# Designing a minibinder against an ERF superfamily protein

The target is an ERF superfamily protein, possibly a single domain of it: MAEKKNIFETINAVMEEIGAVGKNSRNEKQNYMYRGVDDVMNALNPAFIKHKLFMVPEVVSQKREERQTANGKNTIYSVLSVKYTFYAEDGSSIYTIVPGEGMDSGDKASNKAMSSAFKYACFQVFCIPTEEMQDPDAETPPPSIPVYATDQMRDTFLAECKRIGKPAKAILKFIGAPSLAELTVKQFETAMMNFKKTPSAPTSPPANVPDKADEGLPRNEPTR

The starting binder is a helical miniprotein of 84 residues: SEEDVKKFIKLLLISANNPVEKVFMFMQFKNYENVLGKEFGLKSPEEKLEKIEELIRKAFKELGYSEEEFEELMKEFKEFLKEN

A model of the two together, with the target as the first chain:
Amino acid sequence: MAEKKNIFETINAVMEEIGAVGKNSRNEKQNYMYRGVDDVMNALNPAFIKHKLFMVPEVVSQKREERQTANGKNTIYSVLSVKYTFYAEDGSSIYTIVPGEGMDSGDKASNKAMSSAFKYACFQVFCIPTEEMQDPDAETPPPSIPVYATDQMRDTFLAECKRIGKPAKAILKFIGAPSLAELTVKQFETAMMNFKKTPSAPTSPPANVPDKADEGLPRNEPTR
Amino acid sequence: SEEDVKKFIKLLLISANNPVEKVFMFMQFKNYENVLGKEFGLKSPEEKLEKIEELIRKAFKELGYSEEEFEELMKEFKEFLKEN
């Protein structure tokens, strides 16, 4: 009885265990290593059993839509809202409610939506950064629960603000983010698209504030 | 352990109340199959499936479900595995 872990001790034990998983996937565009979705899930599954963490889903709501693609094929679009309750051995629990989305030409839309929802519940409960959860089978995260940007995304955002010569606070206000810490992945992606279309600020500060002057300053050296 | 897996199987069986929640249950059965395969050194998919099937049958028996209910669930699980 005194030896049974509560839900918070259990979650911490799982987090410590999955923190040992190596980064085996590479983001070729940003040339950095990260853990793939499958690597994290493969680590989580035995850890759930080892630490006696039990999970129960409850579908809170479900929407199905049939949509026709531009070429006339039918696609089933399934949106789930799923409550996942995580129980520790001592009976204590926490829960999260996550969206799940799936599209399929057949009847697999709900299966894909459930799988997506479970992955997001795990990301939230075990504090898994989103860059480590790039899933080649998933296009984007579900849009209804915010996923906050990683430290690397925030650094990239700041570098782009500097490149275009705008204060980060002004850009954050424009995109509706309350702070850099609360920048979501979706807001980051929208900002990157806009940064891509925005030319760099004029180069280099001159030697003086009014630098249009042609006072005969030598050109900057490249040293030889 | 094998006993912990059987306990979780029993809990999933009593908690899945609709076809979508049953998908989660089958996702977990597949995860347990892989965990048990590593624990017992099972190499083939048939050995892994046989091992998890054994535990599901024991869970059904302990919950008082019929053999017909077990066979129907295993048919559905095997069809789930074909899709994935």

The site combines hydrophobic and polar side chains from the target's helices, strands and a loop. The binder's first helix lies against target I49, K52, L53 and F54. Its second helix runs from target P57 and V59, across M114 and F118, to N45 and P46, while its fourth touches target K108.

All structures here are computed, and every binding outcome is a prediction drawn from a modeled interface rather than a measurement. Mutations are always in the binder, and each design is built on and compared with the baseline, the best design up to that point.

1. F8V+L12V shortens two side chains on the first helix. F8 rests against target I49, K52, L53 and F54, and L12 also touches F54. Versus the baseline, this design is predicted to bind far worse, and no reliable bound arrangement emerges. Valine has less reach than either original and is less suited to a helix, so the pair probably leaves this patch poorly covered. The individual contributions cannot be separated.

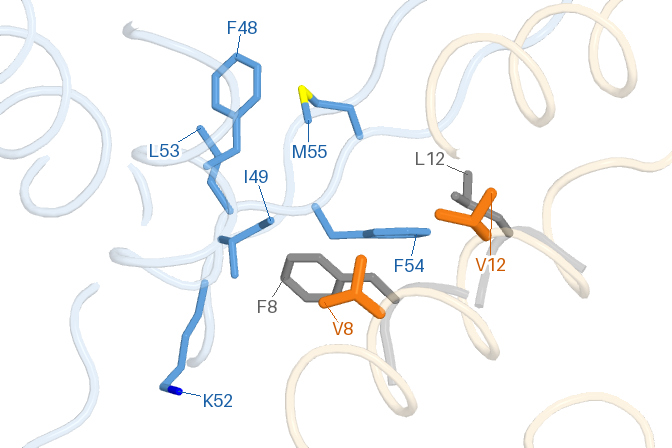
F8V+L12V is laid onto the earlier design's pose near target I49, K52, L53 and F54, with old side chains in gray, new ones in orange and target residues in blue. These views use one predicted model apiece and draw its polar contacts as dashes; some don't hold up in repeat predictions, and the text doesn't count them.

2. L11P replaces a first-helix leucine that leans on target F54. The predicted effect on binding is strongly unfavorable, and the binder has no convincing placement. Proline lacks the backbone NH needed for helical hydrogen bonding, so it may distort the helix as well as remove a hydrophobic contact.

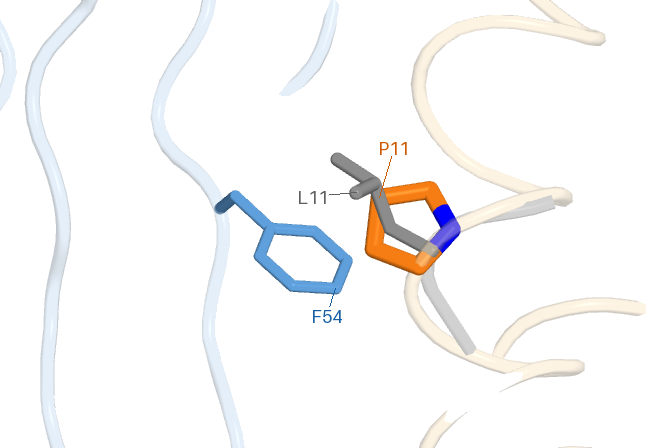
L11P is overlaid on the earlier design's pose beside target F54.

3. F8Y adds a hydroxyl to the ring that sits among target I49, K52, L53 and F54. Predicted affinity turns out much lower, with no dependable model of the complex. Aromatic character alone is evidently not enough. A likely explanation is that the hydroxyl lacks either room or a hydrogen-bond partner.

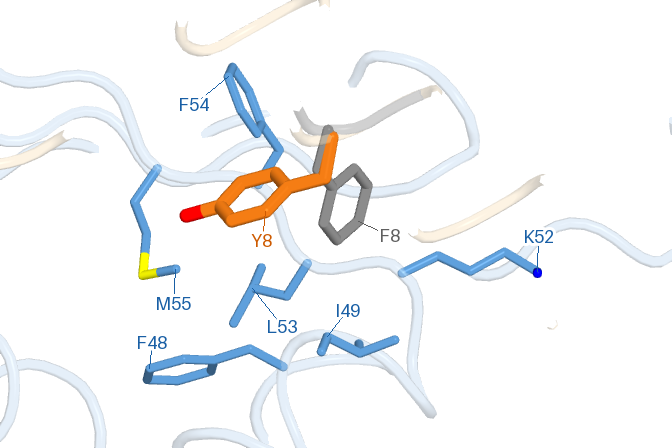
F8Y is superimposed on the earlier pose, with target F48, I49 and K52 through M55.

4. V20F+N31G alters two places on the second helix. V20 touches target V59 and M114, while N31 lies against target N45 and hydrogen-bonds to it. Against the baseline, the pair is expected to bind far worse, and its position on the target is uncertain. The rigid ring might crowd its neighbors, while glycine gives up a polar contact and tends to loosen helices. Either could be responsible.

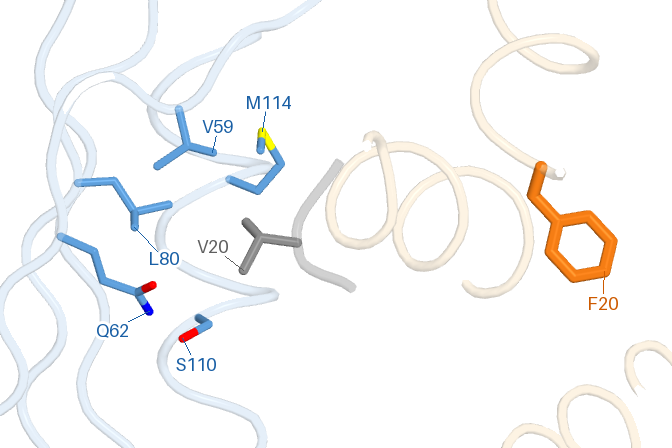
V20F is laid onto the earlier pose near target V59, L80, S110 and M114.

5. M27K changes a second-helix methionine that nestles against target M114, S115 and F118. The computed effect on binding is heavily unfavorable, and no trustworthy pose results. Lysine is similarly long and flexible, but its charged tip is probably costly to bury against this largely nonpolar surface.

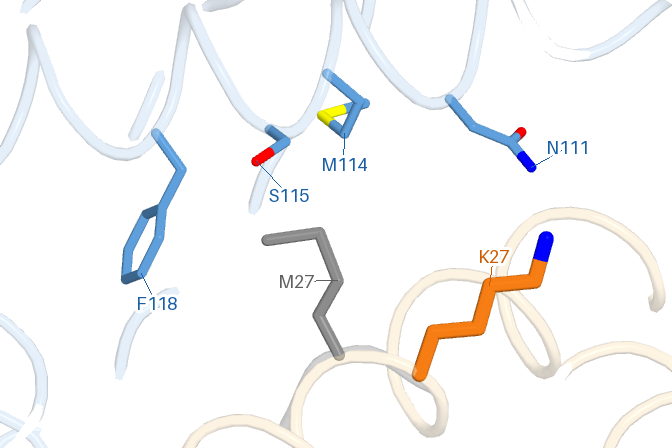
M27K is overlaid on the earlier pose among target N111, M114, S115 and F118.

6. K30R+N31S changes neighbors on the second helix. K30 has no stable partner on the target, and N31 hydrogen-bonds to target N45. Predicted affinity comes out higher, and this design becomes the baseline. R30 forms a salt bridge with target D38. S31 sits against target M41 and hydrogen-bonds to its backbone, as well as to N42 and N45. Binder F24 and M27 also gain contact with M41, and binder F8 with target F48, although a few contacts lapse, including that of binder M27 with target F118. The smaller serine may let the helix settle closer while arginine reaches the acid, but neither mutation is tested alone.

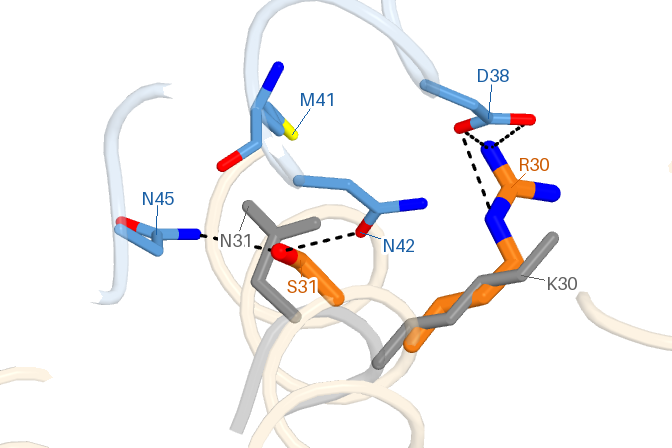
K30R+N31S is shown with target D38, M41, N42 and N45.

7. L13I swaps a first-helix leucine that makes no lasting contact with the target. Versus the baseline, it is predicted to bind better, so it is carried forward. I13 has no steady target partner either, though binder E21 now rests against target V59. A subtle shift within the binder is possible, but the contacts do not really explain the gain.

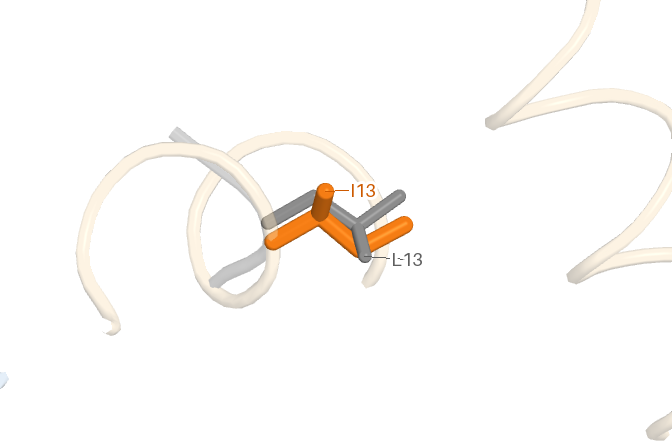
L13I is shown with no target residue near enough to draw.

8. D4L+E21D+N34Q touches both main helices. D4 forms a salt bridge with target K52, E21 lies against target V59 and hydrogen-bonds to its backbone, and N34 touches target N42. The predicted effect on binding is unfavorable, and the binder adopts a different pose. L4 now meets the target's F8, E9 and N12, while D21 only grazes target T130 and Q34 brushes target Y95. Losing several polar contacts together may weaken the preference for the original site, but no single mutation can be blamed.

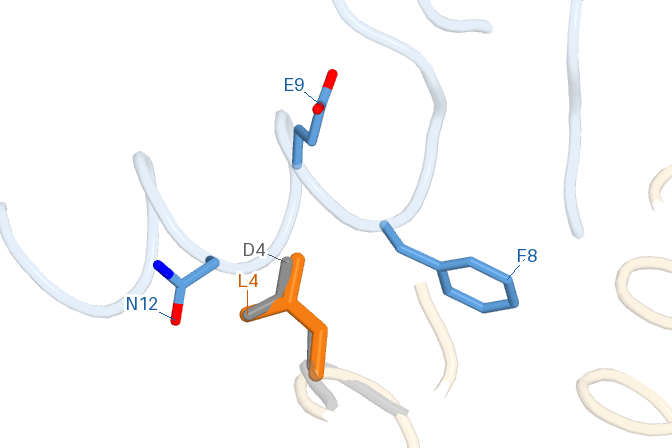
D4L is shown near target F8, E9 and N12, with the old binder laid onto the new pose.

9. Q28V replaces a second-helix glutamine that lies along target M41 and hydrogen-bonds to target N45. Modeled affinity drops sharply, with no reliable pose. Glutamine offers both a nonpolar stem and a polar tip, which suits this mixed surface. Valine cannot supply the hydrogen bond and is probably too short to pack in the same way.

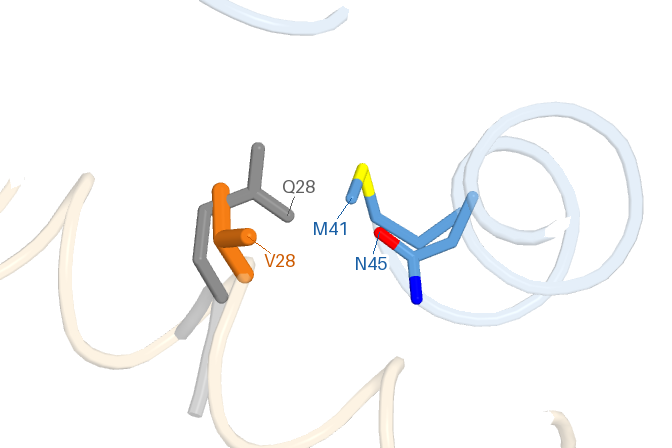
Q28V is shown beside target M41 and N45.

10. F8E puts an acid in place of the ring that now contacts target F48, I49, K52, L53 and F54. Relative to the baseline, it is predicted to bind far worse, and the complex cannot be modeled with confidence. Target K52 might look like a partner for glutamate, but the surroundings are mostly hydrophobic. Together with F8Y, this suggests that the patch accepts polar groups poorly.

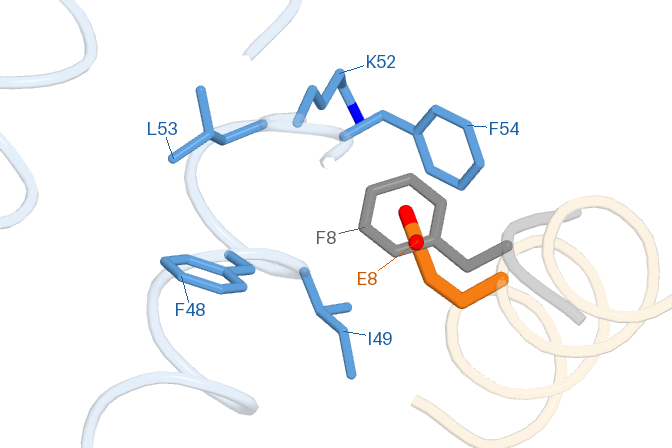
F8E is shown among target F48, I49, K52, L53 and F54.

11. F24M+V35I makes two hydrophobic swaps on the second helix. F24 sits among target M41, P57, Y84, M114 and F118, while V35 touches target P46. The predicted effect on binding is strongly unfavorable, and no clear placement is found. Losing the broad ring at such a well-enclosed position is the more plausible cause, although this design alone cannot establish that.

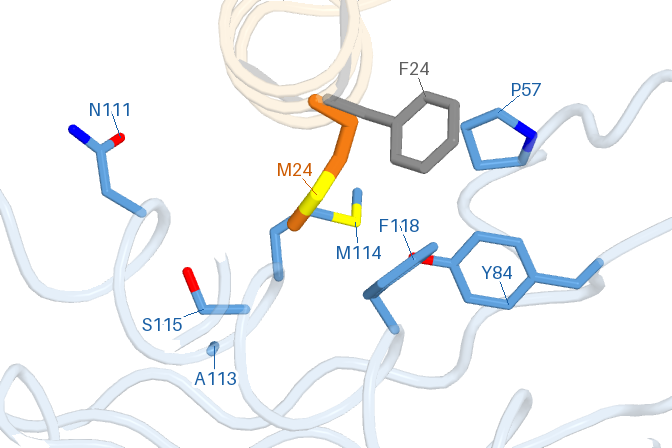
F24M is superimposed on the earlier pose near target P57, Y84, M114 and F118.

12. F8I+L11I+Y32E changes three residues around one patch. F8 contacts target F48, I49 and K52 through F54, L11 touches target F54, and Y32 covers target N45 and I49. Computed affinity turns out far lower, with no credible bound arrangement. Removing two rings and placing a charge near I49 probably spoils the hydrophobic packing, though each mutation's share is unknown.

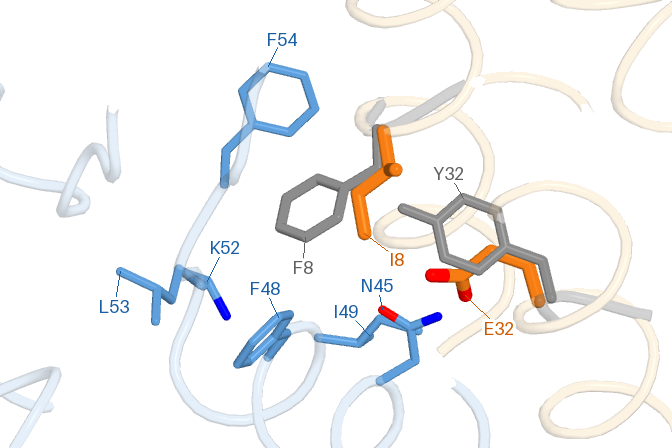
F8I and Y32E are laid onto the earlier pose near target N45, F48, I49 and F54.

13. V5R+E83W alters opposite ends of the binder. V5 touches target I49, and E83, on the fourth helix, hydrogen-bonds through its backbone to target K108. Versus the baseline, the design is expected to bind far worse, and its pose is unresolved. Arginine may be too long and charged for the spot beside I49. Tryptophan could retain a backbone bond, but its bulk might also interfere.

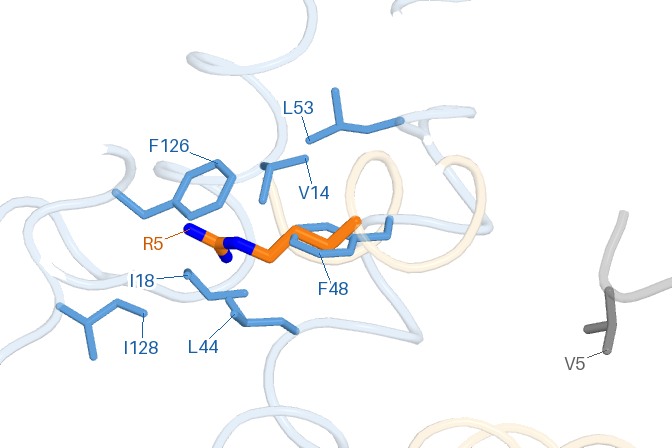
V5R is overlaid on the earlier pose near target L44, F48, L53 and F126.

14. E21Q+F24L changes residues one helical turn apart. E21 hydrogen-bonds to the backbone of target V59, and F24 contacts target M41, P57, Y84, M114 and F118. The modeled effect on binding is heavily unfavorable. Q21 bonds to the backbone of target P57 instead. L24 keeps P57, M114 and F118 but no longer reaches M41 or Y84, which suggests that leucine underfills the space, although Q21 could also contribute.

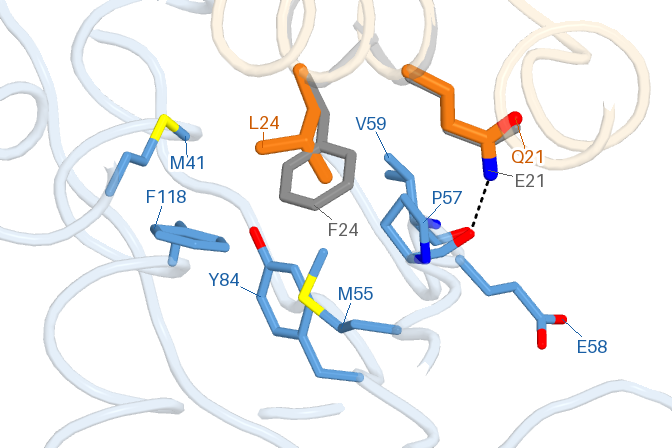
E21Q+F24L is shown with target M41, P57, V59, Y84 and F118.

15. S31G removes the small side chain that sits against target M41 and hydrogen-bonds to its backbone and to N42 and N45. Predicted affinity is much lower, and no dependable pose remains. The serine hydroxyl probably matters, and glycine may also destabilize the helix. Glycine here could likewise account for design 4, so that result says little about V20F itself.

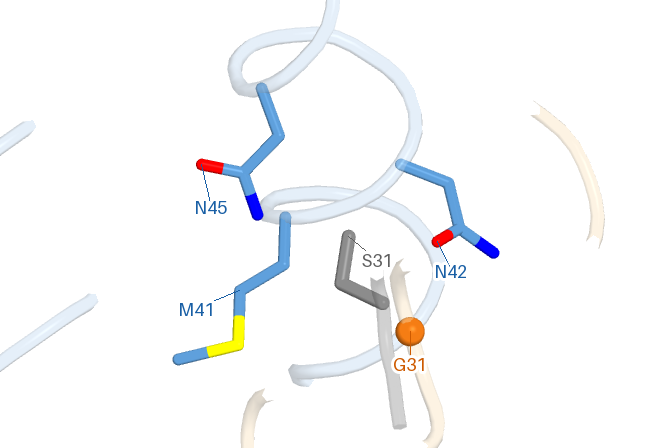
S31G is laid onto the earlier pose beside target M41, N42 and N45.

16. E21Q+V35I combines two mutations seen earlier with other partners. E21 touches target V59 and bonds to its backbone, and V35 touches target P46. Against the baseline, the pair is predicted to bind better, and both are kept. Q21 rests on target P57 and hydrogen-bonds to its backbone, plausibly because an amide can donate to a carbonyl where a carboxylate cannot. I35 reaches target N45 as well as P46. The gain comes despite some lost contacts, including binder D4 with target K52 and binder V5 with target I49. Credit cannot be divided, but the result points to the loss of F24 as the main problem in designs 11 and 14.

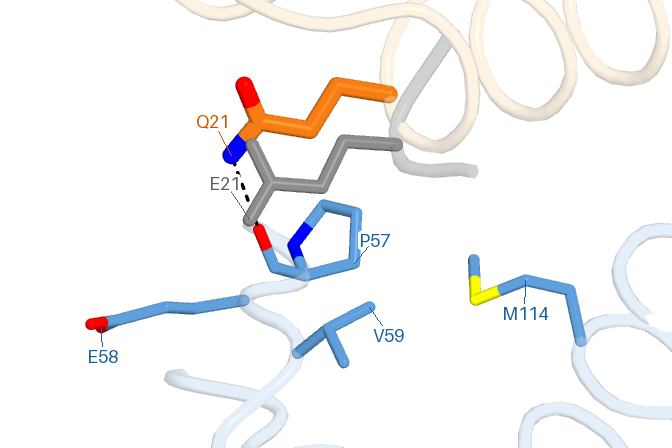
E21Q is shown with target P57, E58, V59 and M114.

17. V20L+V23Y+I35Y enlarges three side chains on the second helix. V20 touches target V59 and M114, V23 touches target N111, and I35 touches target N45 and P46. The predicted effect on binding is favorable, and all three are carried forward. L20 keeps its partners and adds target S110 and N111, Y23 stays on N111, and Y35 spans target P46 and I49. Binder D4 regains its salt bridge to target K52, and binder N34 again meets target N42. Fuller coverage at both ends of the helix is a likely reason, though no mutation is isolated.

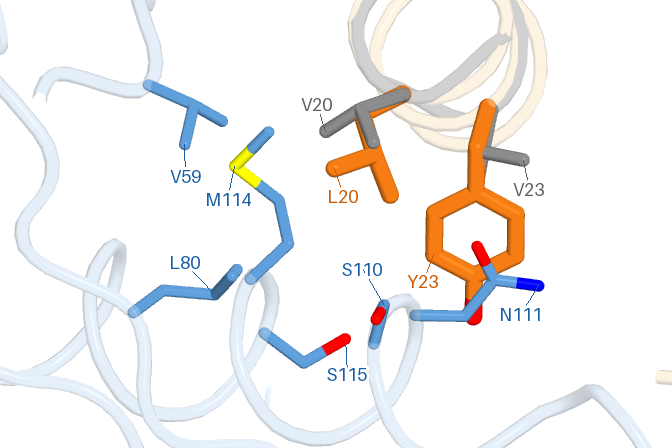
V20L and V23Y are shown with target V59, S110, N111 and M114.

Design 17 is the best overall. It carries L13I+V20L+E21Q+V23Y+K30R+N31S+V35Y, has a confidently modeled interface, and is predicted to bind far better than the starting design.

Its sequence is: SEEDVKKFIKLLIISANNPLQKYFMFMQFRSYENYLGKEFGLKSPEEKLEKIEELIRKAFKELGYSEEEFEELMKEFKEFLKEN

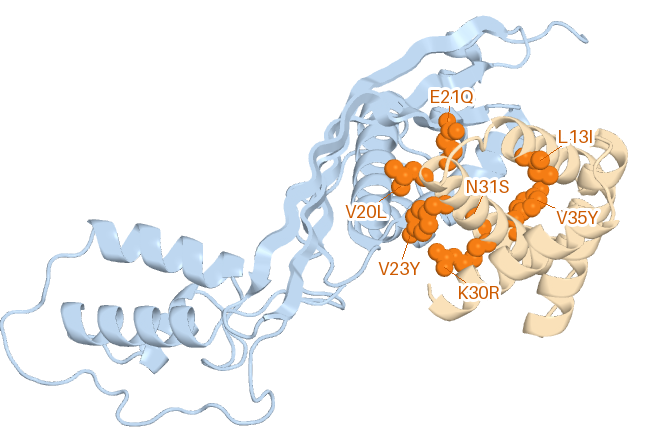
The whole final complex is shown with the target in pale blue, the binder in pale orange and the side chains that differ from the start as orange spheres.

For this target, the predictions favor two phenylalanine anchors. Binder F8 covers the patch formed by target F48, I49 and K52 through F54, supported by binder V5, L11 and L12. Binder F24 fits among target M41, P57, Y84 and F118. Every design that replaces either ring fares much worse in the models, though only position 8 is tested alone. Binder position 27 is best left nonpolar, with its methionine ending up against target V37 and M41.

Between the anchors, the predictions favor well-placed polar groups on the binder: Q28 for target N45, a small hydroxyl at 31 for target M41, N42 and N45, and R30 for target D38. Toward the ends of the second helix, they favor an amide at 21 facing the backbone of target P57, leucine at 20 and tyrosines at 23 and 35. Support for the choices at 20, 21, 23, 30 and 35 comes only from combined mutations.

The models argue against smaller or more polar anchors, a charge at 27, valine at 28, proline in the first helix and glycine at 31.